Biochemist: The target is a glutaredoxin domain-containing protein from Caryophyllales: MDTLRPLVDEKPVVIFSRNNSDPVSHSMKQLFTSYGANPVVYELNQLPNRQEVENALDQVAVQTPSVPAIFIGGNFIGGANDVIGLQVRGELVQKLIDARAIWFWNRNQ

The starting nanobody, numbered sequentially along its chain, is: QLQLVESGGGLVQAGGSMRLSCAASRNIQYFGLGWHRQAPGKQRELVAKILGTYTDYADSVKGRFTISRDNTKNTVYLQMNSLKVEDTAVYYCAAVDGSGRETYWGQGTQVTVSS

The predicted pose of the binder on its target:
């Protein structure tokens, strides 16, 4: 069983950060909030099973994330650059809608 | 309270172009914005929507219509090209905030495409 599953499946947008002082994690939270989402931030230094979570994140990430790890709809997106990439390509909002993190008028309805 | 006022509608020949404008009474930067239309005897349908850099269109207008916005003027636009008679409708500017799911509507502007 994936250690992350209970955390990432309970919330539409989940951000794992090292601690509450990380400016990148704060910027990501503000970005999602600006679209109307309500992201949840898990601070690794506050988790009772932090080592298991860190190990699981290492297995999911293609590259080593020393900065926020972001999940949308239970799917790993990556770090801040990957989210910005989705935003620039115009793909971020649809992922948020599909995850039910935000609501927007449906096409052809 | 957000008020929306459309302009730019009128009569145009098939194959022609027209640009609709919608002025908002306040900052629209974080609103989902869009255009809906209602043809006689039909239900109101979404035509185009925009939120941040994300845009989407009804299949019937894709490639012909472009939604855009100017946040400094609190204005959203619909550029309509290659117009068809079936595009004839009342076009409504609309806005929704991300948290409330309430839709704010303009009064509508008539677009009539003649053959």

Structural biologist: All structures and effects on binding here are computed predictions, not measurements.

Biochemist: The first trial changes binder Tyr54 to Lys and Ala58 to Tyr, both in CDR2. Tyr54 rests against target Val93 and Phe104 and hydrogen-bonds to Gln94, while Ala58 grazes target Arg107. Does the pair hurt binding?

Structural biologist: Yes, it hurts predicted binding, and the nanobody cannot be placed reliably. Losing the aromatic packing may be responsible, but the two changes are not separated.

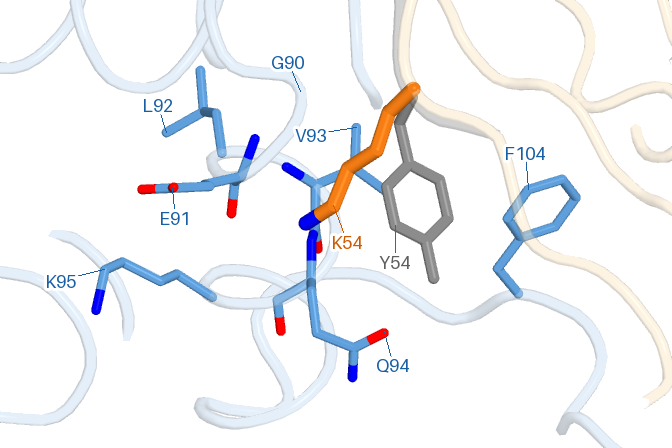
Tyr54 to Lys overlaid on the earlier pose, with the old side chain gray, the new one orange and target residues, including Val93, Gln94 and Phe104, blue. These views use one predicted model apiece and draw its polar contacts as dashes; some don't hold up in repeat predictions, and the text doesn't count them.

Biochemist: Gly34 in CDR1 lightly touches target Trp105. What would you expect Gly34 to Leu to do to binding?

Structural biologist: Probably weaken it. No dependable bound arrangement emerges, perhaps because leucine needs more room than exists beside that tryptophan.

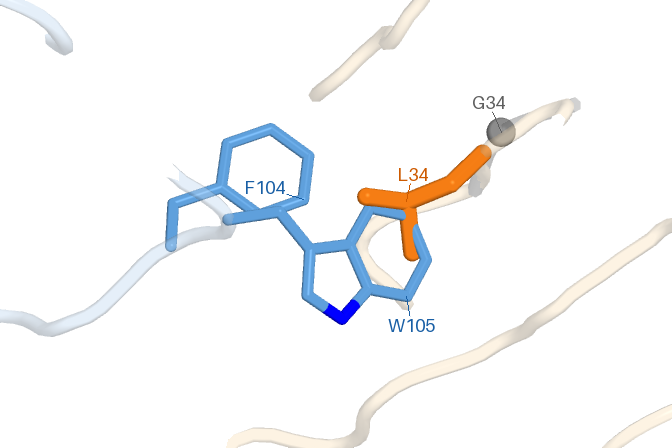
Gly34 to Leu overlaid on the earlier pose, with target Phe104 and Trp105.

Biochemist: Gly32, also in CDR1, brushes target Phe104 and Trp105. What outcome would you anticipate from Gly32 to Trp?

Structural biologist: A predicted decline, with the docking uncertain. A bulky indole could crowd the target's aromatic rings or distort the binder's loop.

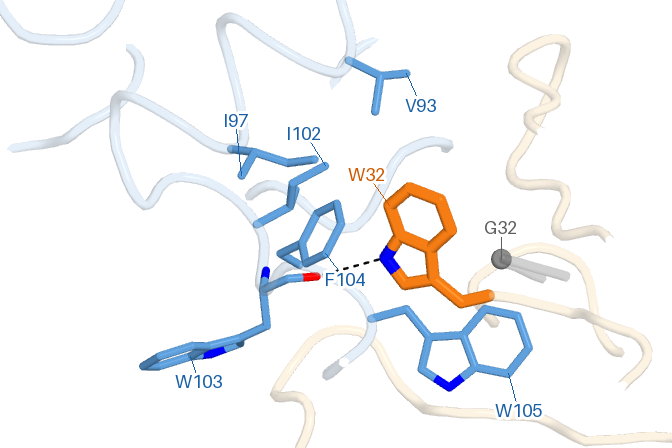
Gly32 to Trp, with target Trp103, Phe104 and Trp105.

Biochemist: Between those glycines, Leu33 has marginal contact with target Phe104 and Trp105. Does Leu33 to Ile hurt binding?

Structural biologist: No, predicted binding is essentially unchanged, and the change is not kept. Isoleucine makes the same light contacts, as suits a similar hydrophobe. Binder Lys49 stops packing against target Trp105, and hydrogen bonds from binder Thr53 and Thr103 disappear, apparently at little cost.

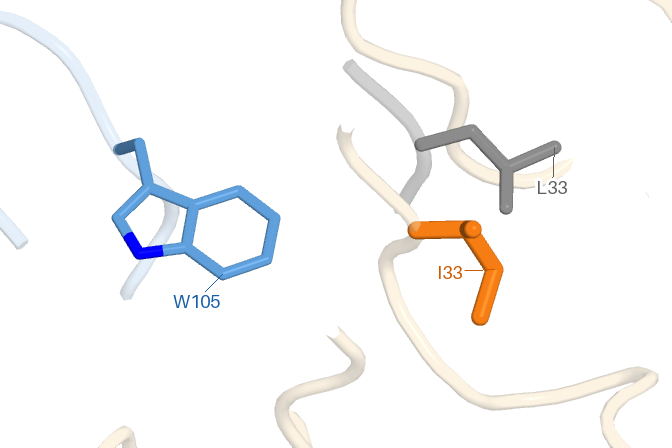
Leu33 to Ile, with target Trp105.

Biochemist: In CDR3, Val96 sits against target Phe104 and Trp105, and Arg101 against target Trp103. What should Val96 to Phe with Arg101 to Ser do to binding?

Structural biologist: Probably weaken it. The complex is too uncertain to read new contacts from. Phenylalanine may overfill the valine's space, though the serine could contribute.

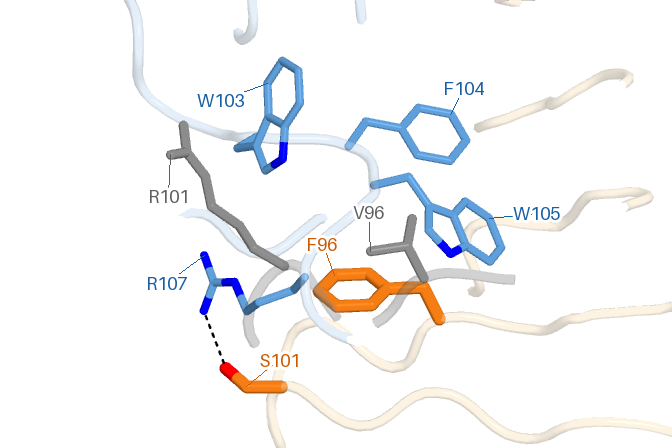
Val96 to Phe and Arg101 to Ser, with target Trp103, Phe104 and Trp105.

Biochemist: Back to binder Tyr54, which meets target Val93, Gln94 and Phe104. What would you anticipate from Tyr54 to Ser alone?

Structural biologist: A decline in predicted binding, with no trustworthy placement. Serine keeps a hydroxyl but lacks the ring and its reach, suggesting that this patch needs a larger packing surface.

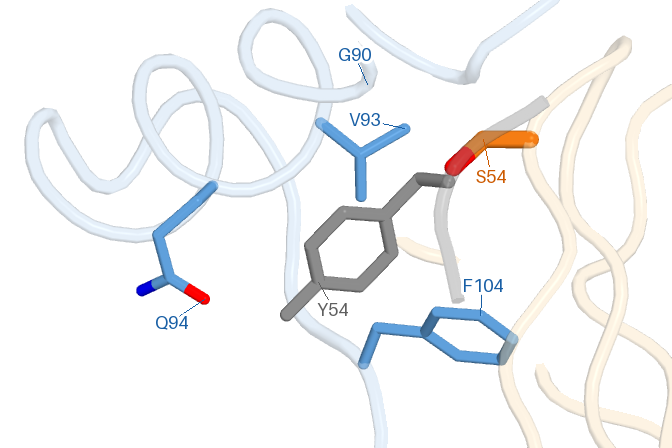
Tyr54 to Ser, with target Val93, Gln94 and Phe104.

Biochemist: Binder Arg101 lies against target Trp103. Does Arg101 to Ile hurt binding?

Structural biologist: No, computed binding stays about level, and arginine remains. Isoleucine finds no lasting contact, so the arginine's packing seems dispensable. That casts suspicion on Val96 to Phe in the earlier pair, without proving it.

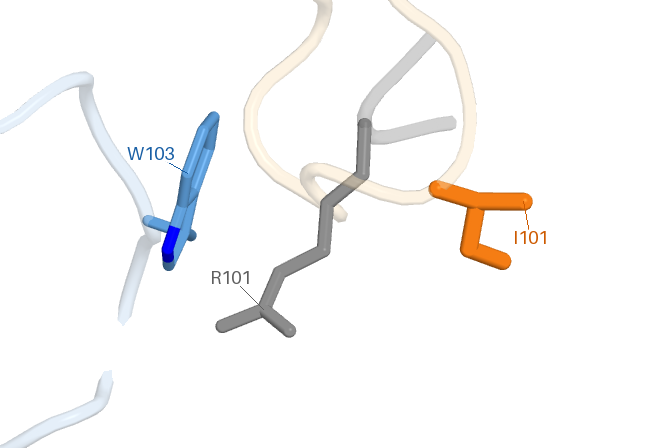
Arg101 to Ile, with target Trp103.

Biochemist: Binder Ala58 only skims target Arg107. What, if anything, would you expect from Ala58 to Thr?

Structural biologist: Probably nothing, so alanine stays. Threonine has no consistent target partner, which suggests a peripheral position. Binder Thr53 loses its hydrogen bond to the backbone of target Gln87 without evident penalty.

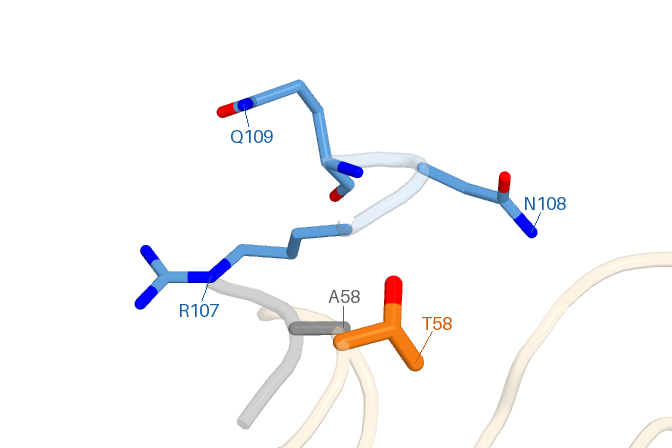
Ala58 to Thr, with target Arg107, Asn108 and Gln109.

Biochemist: Ile28 in CDR1 has no regular target contact, whereas binder Val96 meets target Phe104 and Trp105. What do you anticipate from Ile28 to Val with Val96 to Trp?

Structural biologist: Weaker predicted binding, with the complex poorly defined. A large aromatic at position 96 again seems likely to crowd the target's rings, although an effect of Val28 cannot be excluded.

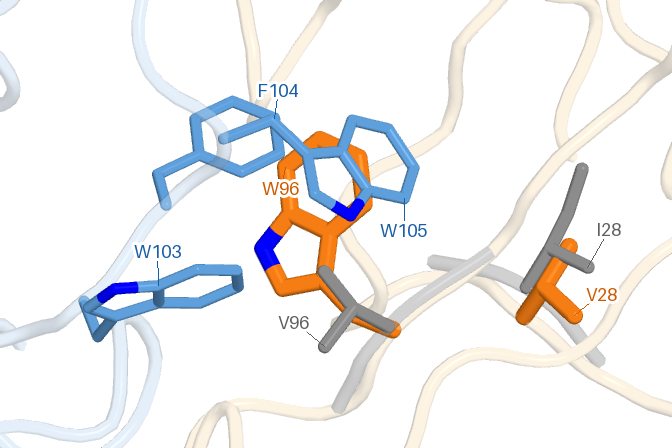
Ile28 to Val and Val96 to Trp overlaid on the earlier pose, with target Trp103, Phe104 and Trp105.

Biochemist: Ala95 in CDR3 just reaches target Trp105. Does Ala95 to Glu hurt binding?

Structural biologist: Yes, it is predicted to, and no convincing docking remains. A longer, charged side chain may be hard to bury at the base of the loop.

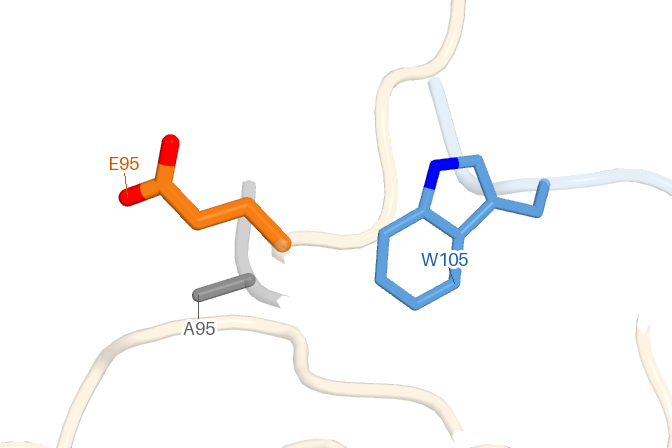
Ala95 to Glu overlaid on the earlier pose, with target Trp105.

Biochemist: Leu51 in CDR2 nestles among target Tyr35, Val93 and Phe104. What would you expect Leu51 to Ile to do to binding?

Structural biologist: Probably strengthen it, and this becomes the working design. Isoleucine keeps the same partners, and its branch nearer the backbone may fit this hydrophobic patch better. Binder Tyr30 gains contact with target Thr33, and binder Thr53 trades its hydrogen bond to the target's Gln87 backbone for bonds to the Tyr35 and Gln87 side chains. Binder Tyr54 lets go of target Gln94 and Phe104.

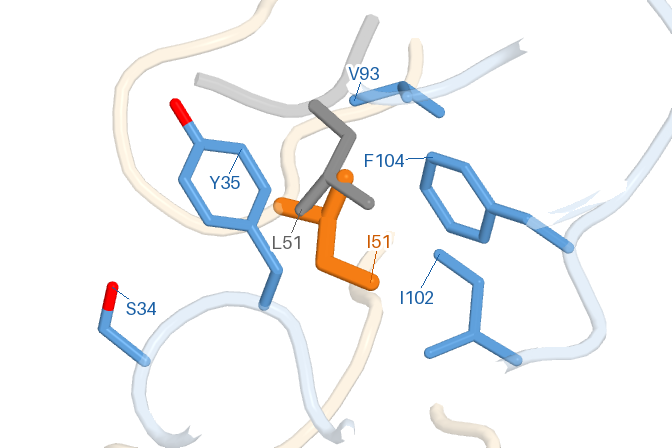
Leu51 to Ile, with target Tyr35, Val93 and Phe104.

Biochemist: Binder Val96 now touches target Trp103, Phe104 and Trp105. What outcome would you anticipate from Val96 to Gln?

Structural biologist: A large predicted decline, leaving the placement unresolved. A polar amide probably suits these aromatic rings poorly, and like the other replacements here, glutamine is longer than valine.

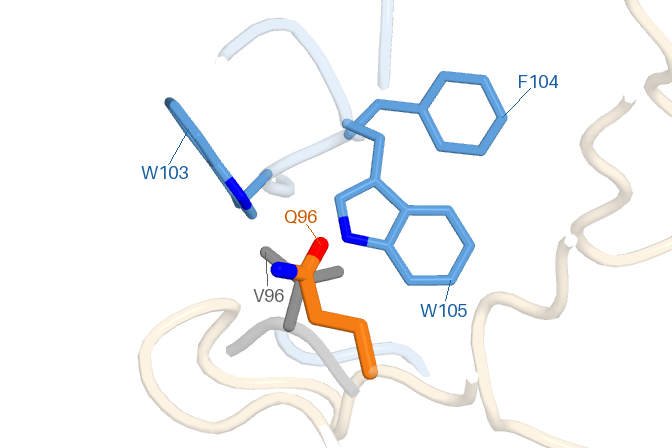
Val96 to Gln, with target Trp103, Phe104 and Trp105.

Biochemist: Tyr30 in CDR1 leans on target Thr33 and Ser34. Lys49 in CDR2 lies along target Phe104 and hydrogen-bonds to the Trp105 backbone. Does Tyr30 to Gly with Lys49 to Phe hurt binding?

Structural biologist: Yes, severely in the prediction, which gives no reliable complex. Phenylalanine cannot make the lysine's hydrogen bond, and glycine has no side chain to pack. Either loss could be responsible.

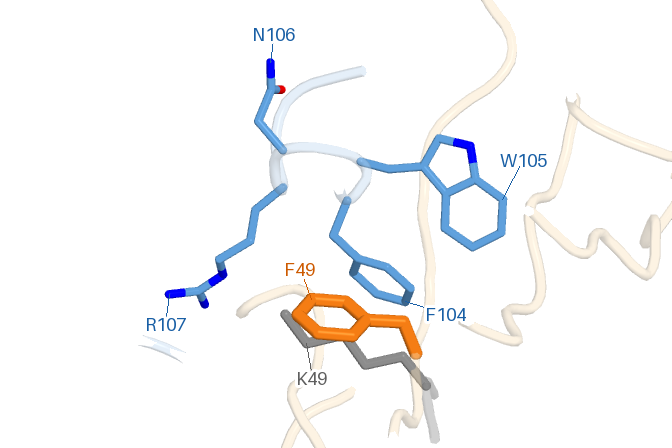
Lys49 to Phe, with target Phe104, Trp105, Asn106 and Arg107.

Biochemist: Binder Tyr30 still contacts target Thr33 and Ser34, while Gly52 in CDR2 grazes target Ser34 and Tyr35. What should Tyr30 to Arg with Gly52 to Ala do to binding?

Structural biologist: Probably strengthen it, and both join the working design. Arg30 packs against target Thr33 and hydrogen-bonds to Asn38 and the Ala37 backbone. Ala52 settles against target Ser34 and Tyr35. Binder Thr53 loses its bond to target Tyr35, and binder Val96 its packing with target Phe104. Arginine's polar reach, alanine's added methyl or both may explain the gain.

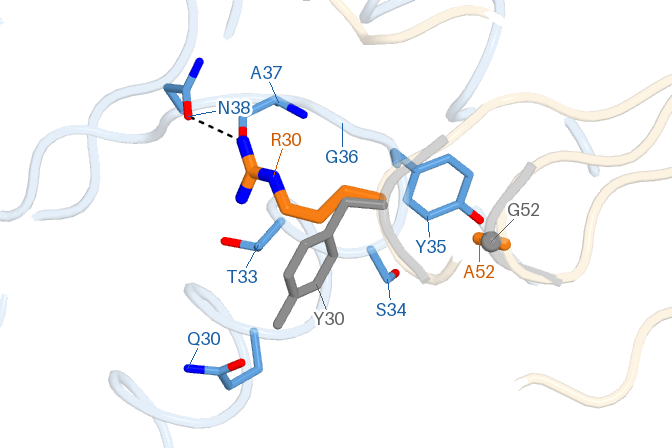
Tyr30 to Arg and Gly52 to Ala, with target Thr33, Ser34, Tyr35, Ala37 and Asn38.

Biochemist: Binder Tyr54 now packs only against target Val93. What would you anticipate from Tyr54 to Ser in this setting?

Structural biologist: A steep decline in predicted binding, with no settled pose. The bond to target Gln94 is already absent, so the ring itself appears to be what matters.

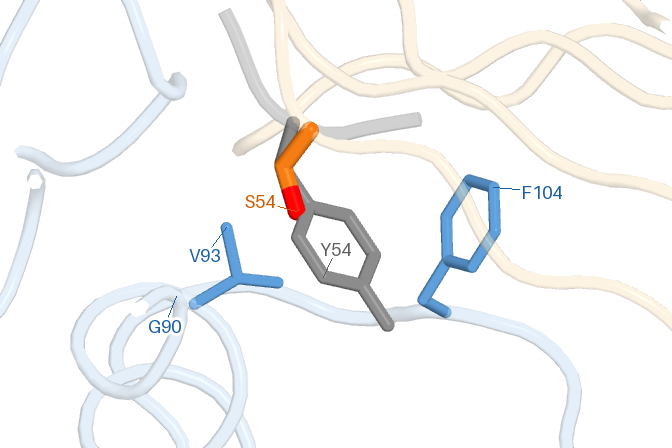
Tyr54 to Ser, with target Gly90, Val93 and Phe104.

Biochemist: Asp97 in CDR3 makes glancing contact with target Trp103. Does Asp97 to Tyr hurt binding?

Structural biologist: No, it is predicted to help, and it enters the working design. Tyr97 has no persistent target contact, so direct packing does not explain this. However, binder Lys49, Val96 and Arg101 regain packing against target Trp105, Phe104 and Trp103, respectively. The change may help position the loop or remove an unfavorable charge.

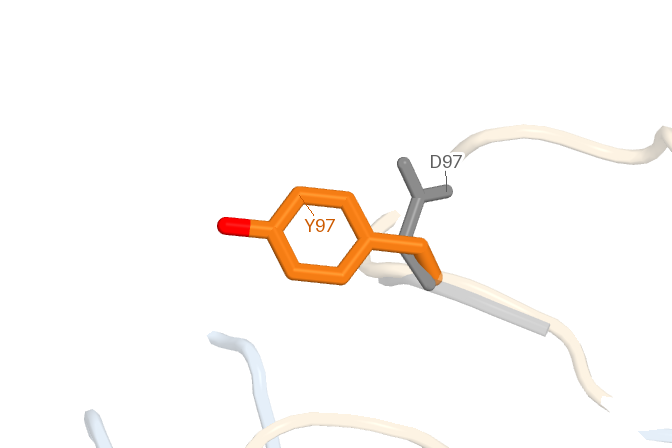
Asp97 to Tyr, with no target residue close enough to be drawn.

Biochemist: Binder Gly34 still brushes target Trp105. What would you expect Gly34 to Tyr to do to binding?

Structural biologist: Probably weaken it greatly. The nanobody has no credible placement, as with leucine here, so both aliphatic and aromatic bulk seem too much for this space.

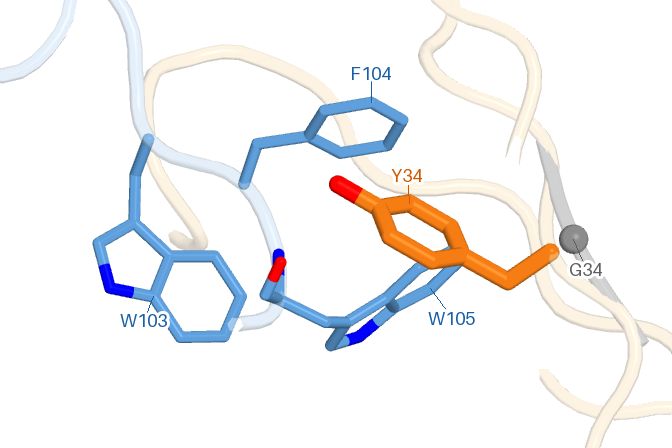
Gly34 to Tyr overlaid on the earlier pose, with target Trp103, Phe104 and Trp105.

Biochemist: Gly100 in CDR3 has faint contact with target Trp103. What outcome would you anticipate from Gly100 to Val?

Structural biologist: Essentially no change in predicted binding, so glycine stays. Valine's contact is just as slight, suggesting that it buries little surface, although binder Ser99 picks up packing against target Ile102.

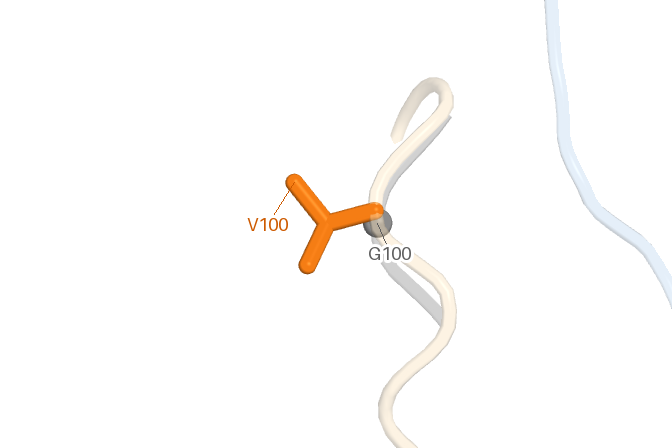
Gly100 to Val, with no target residue near enough to be shown.

Biochemist: Which design comes out best overall?

Structural biologist: The one carrying Tyr30 to Arg, Leu51 to Ile, Gly52 to Ala and Asp97 to Tyr. It has a confidently modelled interface and far better predicted binding than the start: QLQLVESGGGLVQAGGSMRLSCAASRNIQRFGLGWHRQAPGKQRELVAKIIATYTDYADSVKGRFTISRDNTKNTVYLQMNSLKVEDTAVYYCAAVYGSGRETYWGQGTQVTVSS

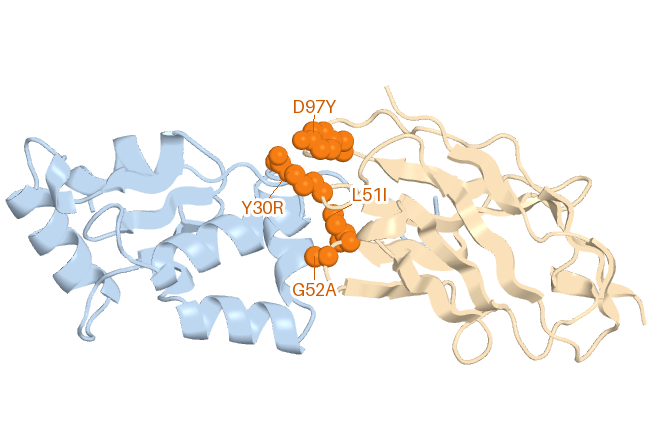
The whole final complex, with the target pale blue, the binder pale orange and side chains that differ from the start as orange spheres.

Biochemist: What does this target want from a binder?

Structural biologist: The predictions favor a close fit around the target's aromatic loop of Trp103, Phe104 and Trp105. Binder His36, Leu46, Ala94, Val96 and Thr103 surround target Trp105, while binder Lys49 bonds to its backbone. Nearby, binder Asp56 and Asp59 form salt bridges with target Arg107. Of these binder positions, only 96 is changed alone, and it favors a compact hydrophobe.

On the target's helices, the predictions favor binder Ile51 against Tyr35 and Val93, and the ring of binder Tyr54 against Val93. The binder's long, polar Arg30 and small Ala52 help as a pair, though the arginine's hydrogen bonds do not persist in the final model, and Tyr97 seems to help indirectly. The changes to avoid in the binder are bulk at Gly32 or Gly34, glutamate at Ala95, larger or polar residues at Val96, and loss of the Tyr54 ring.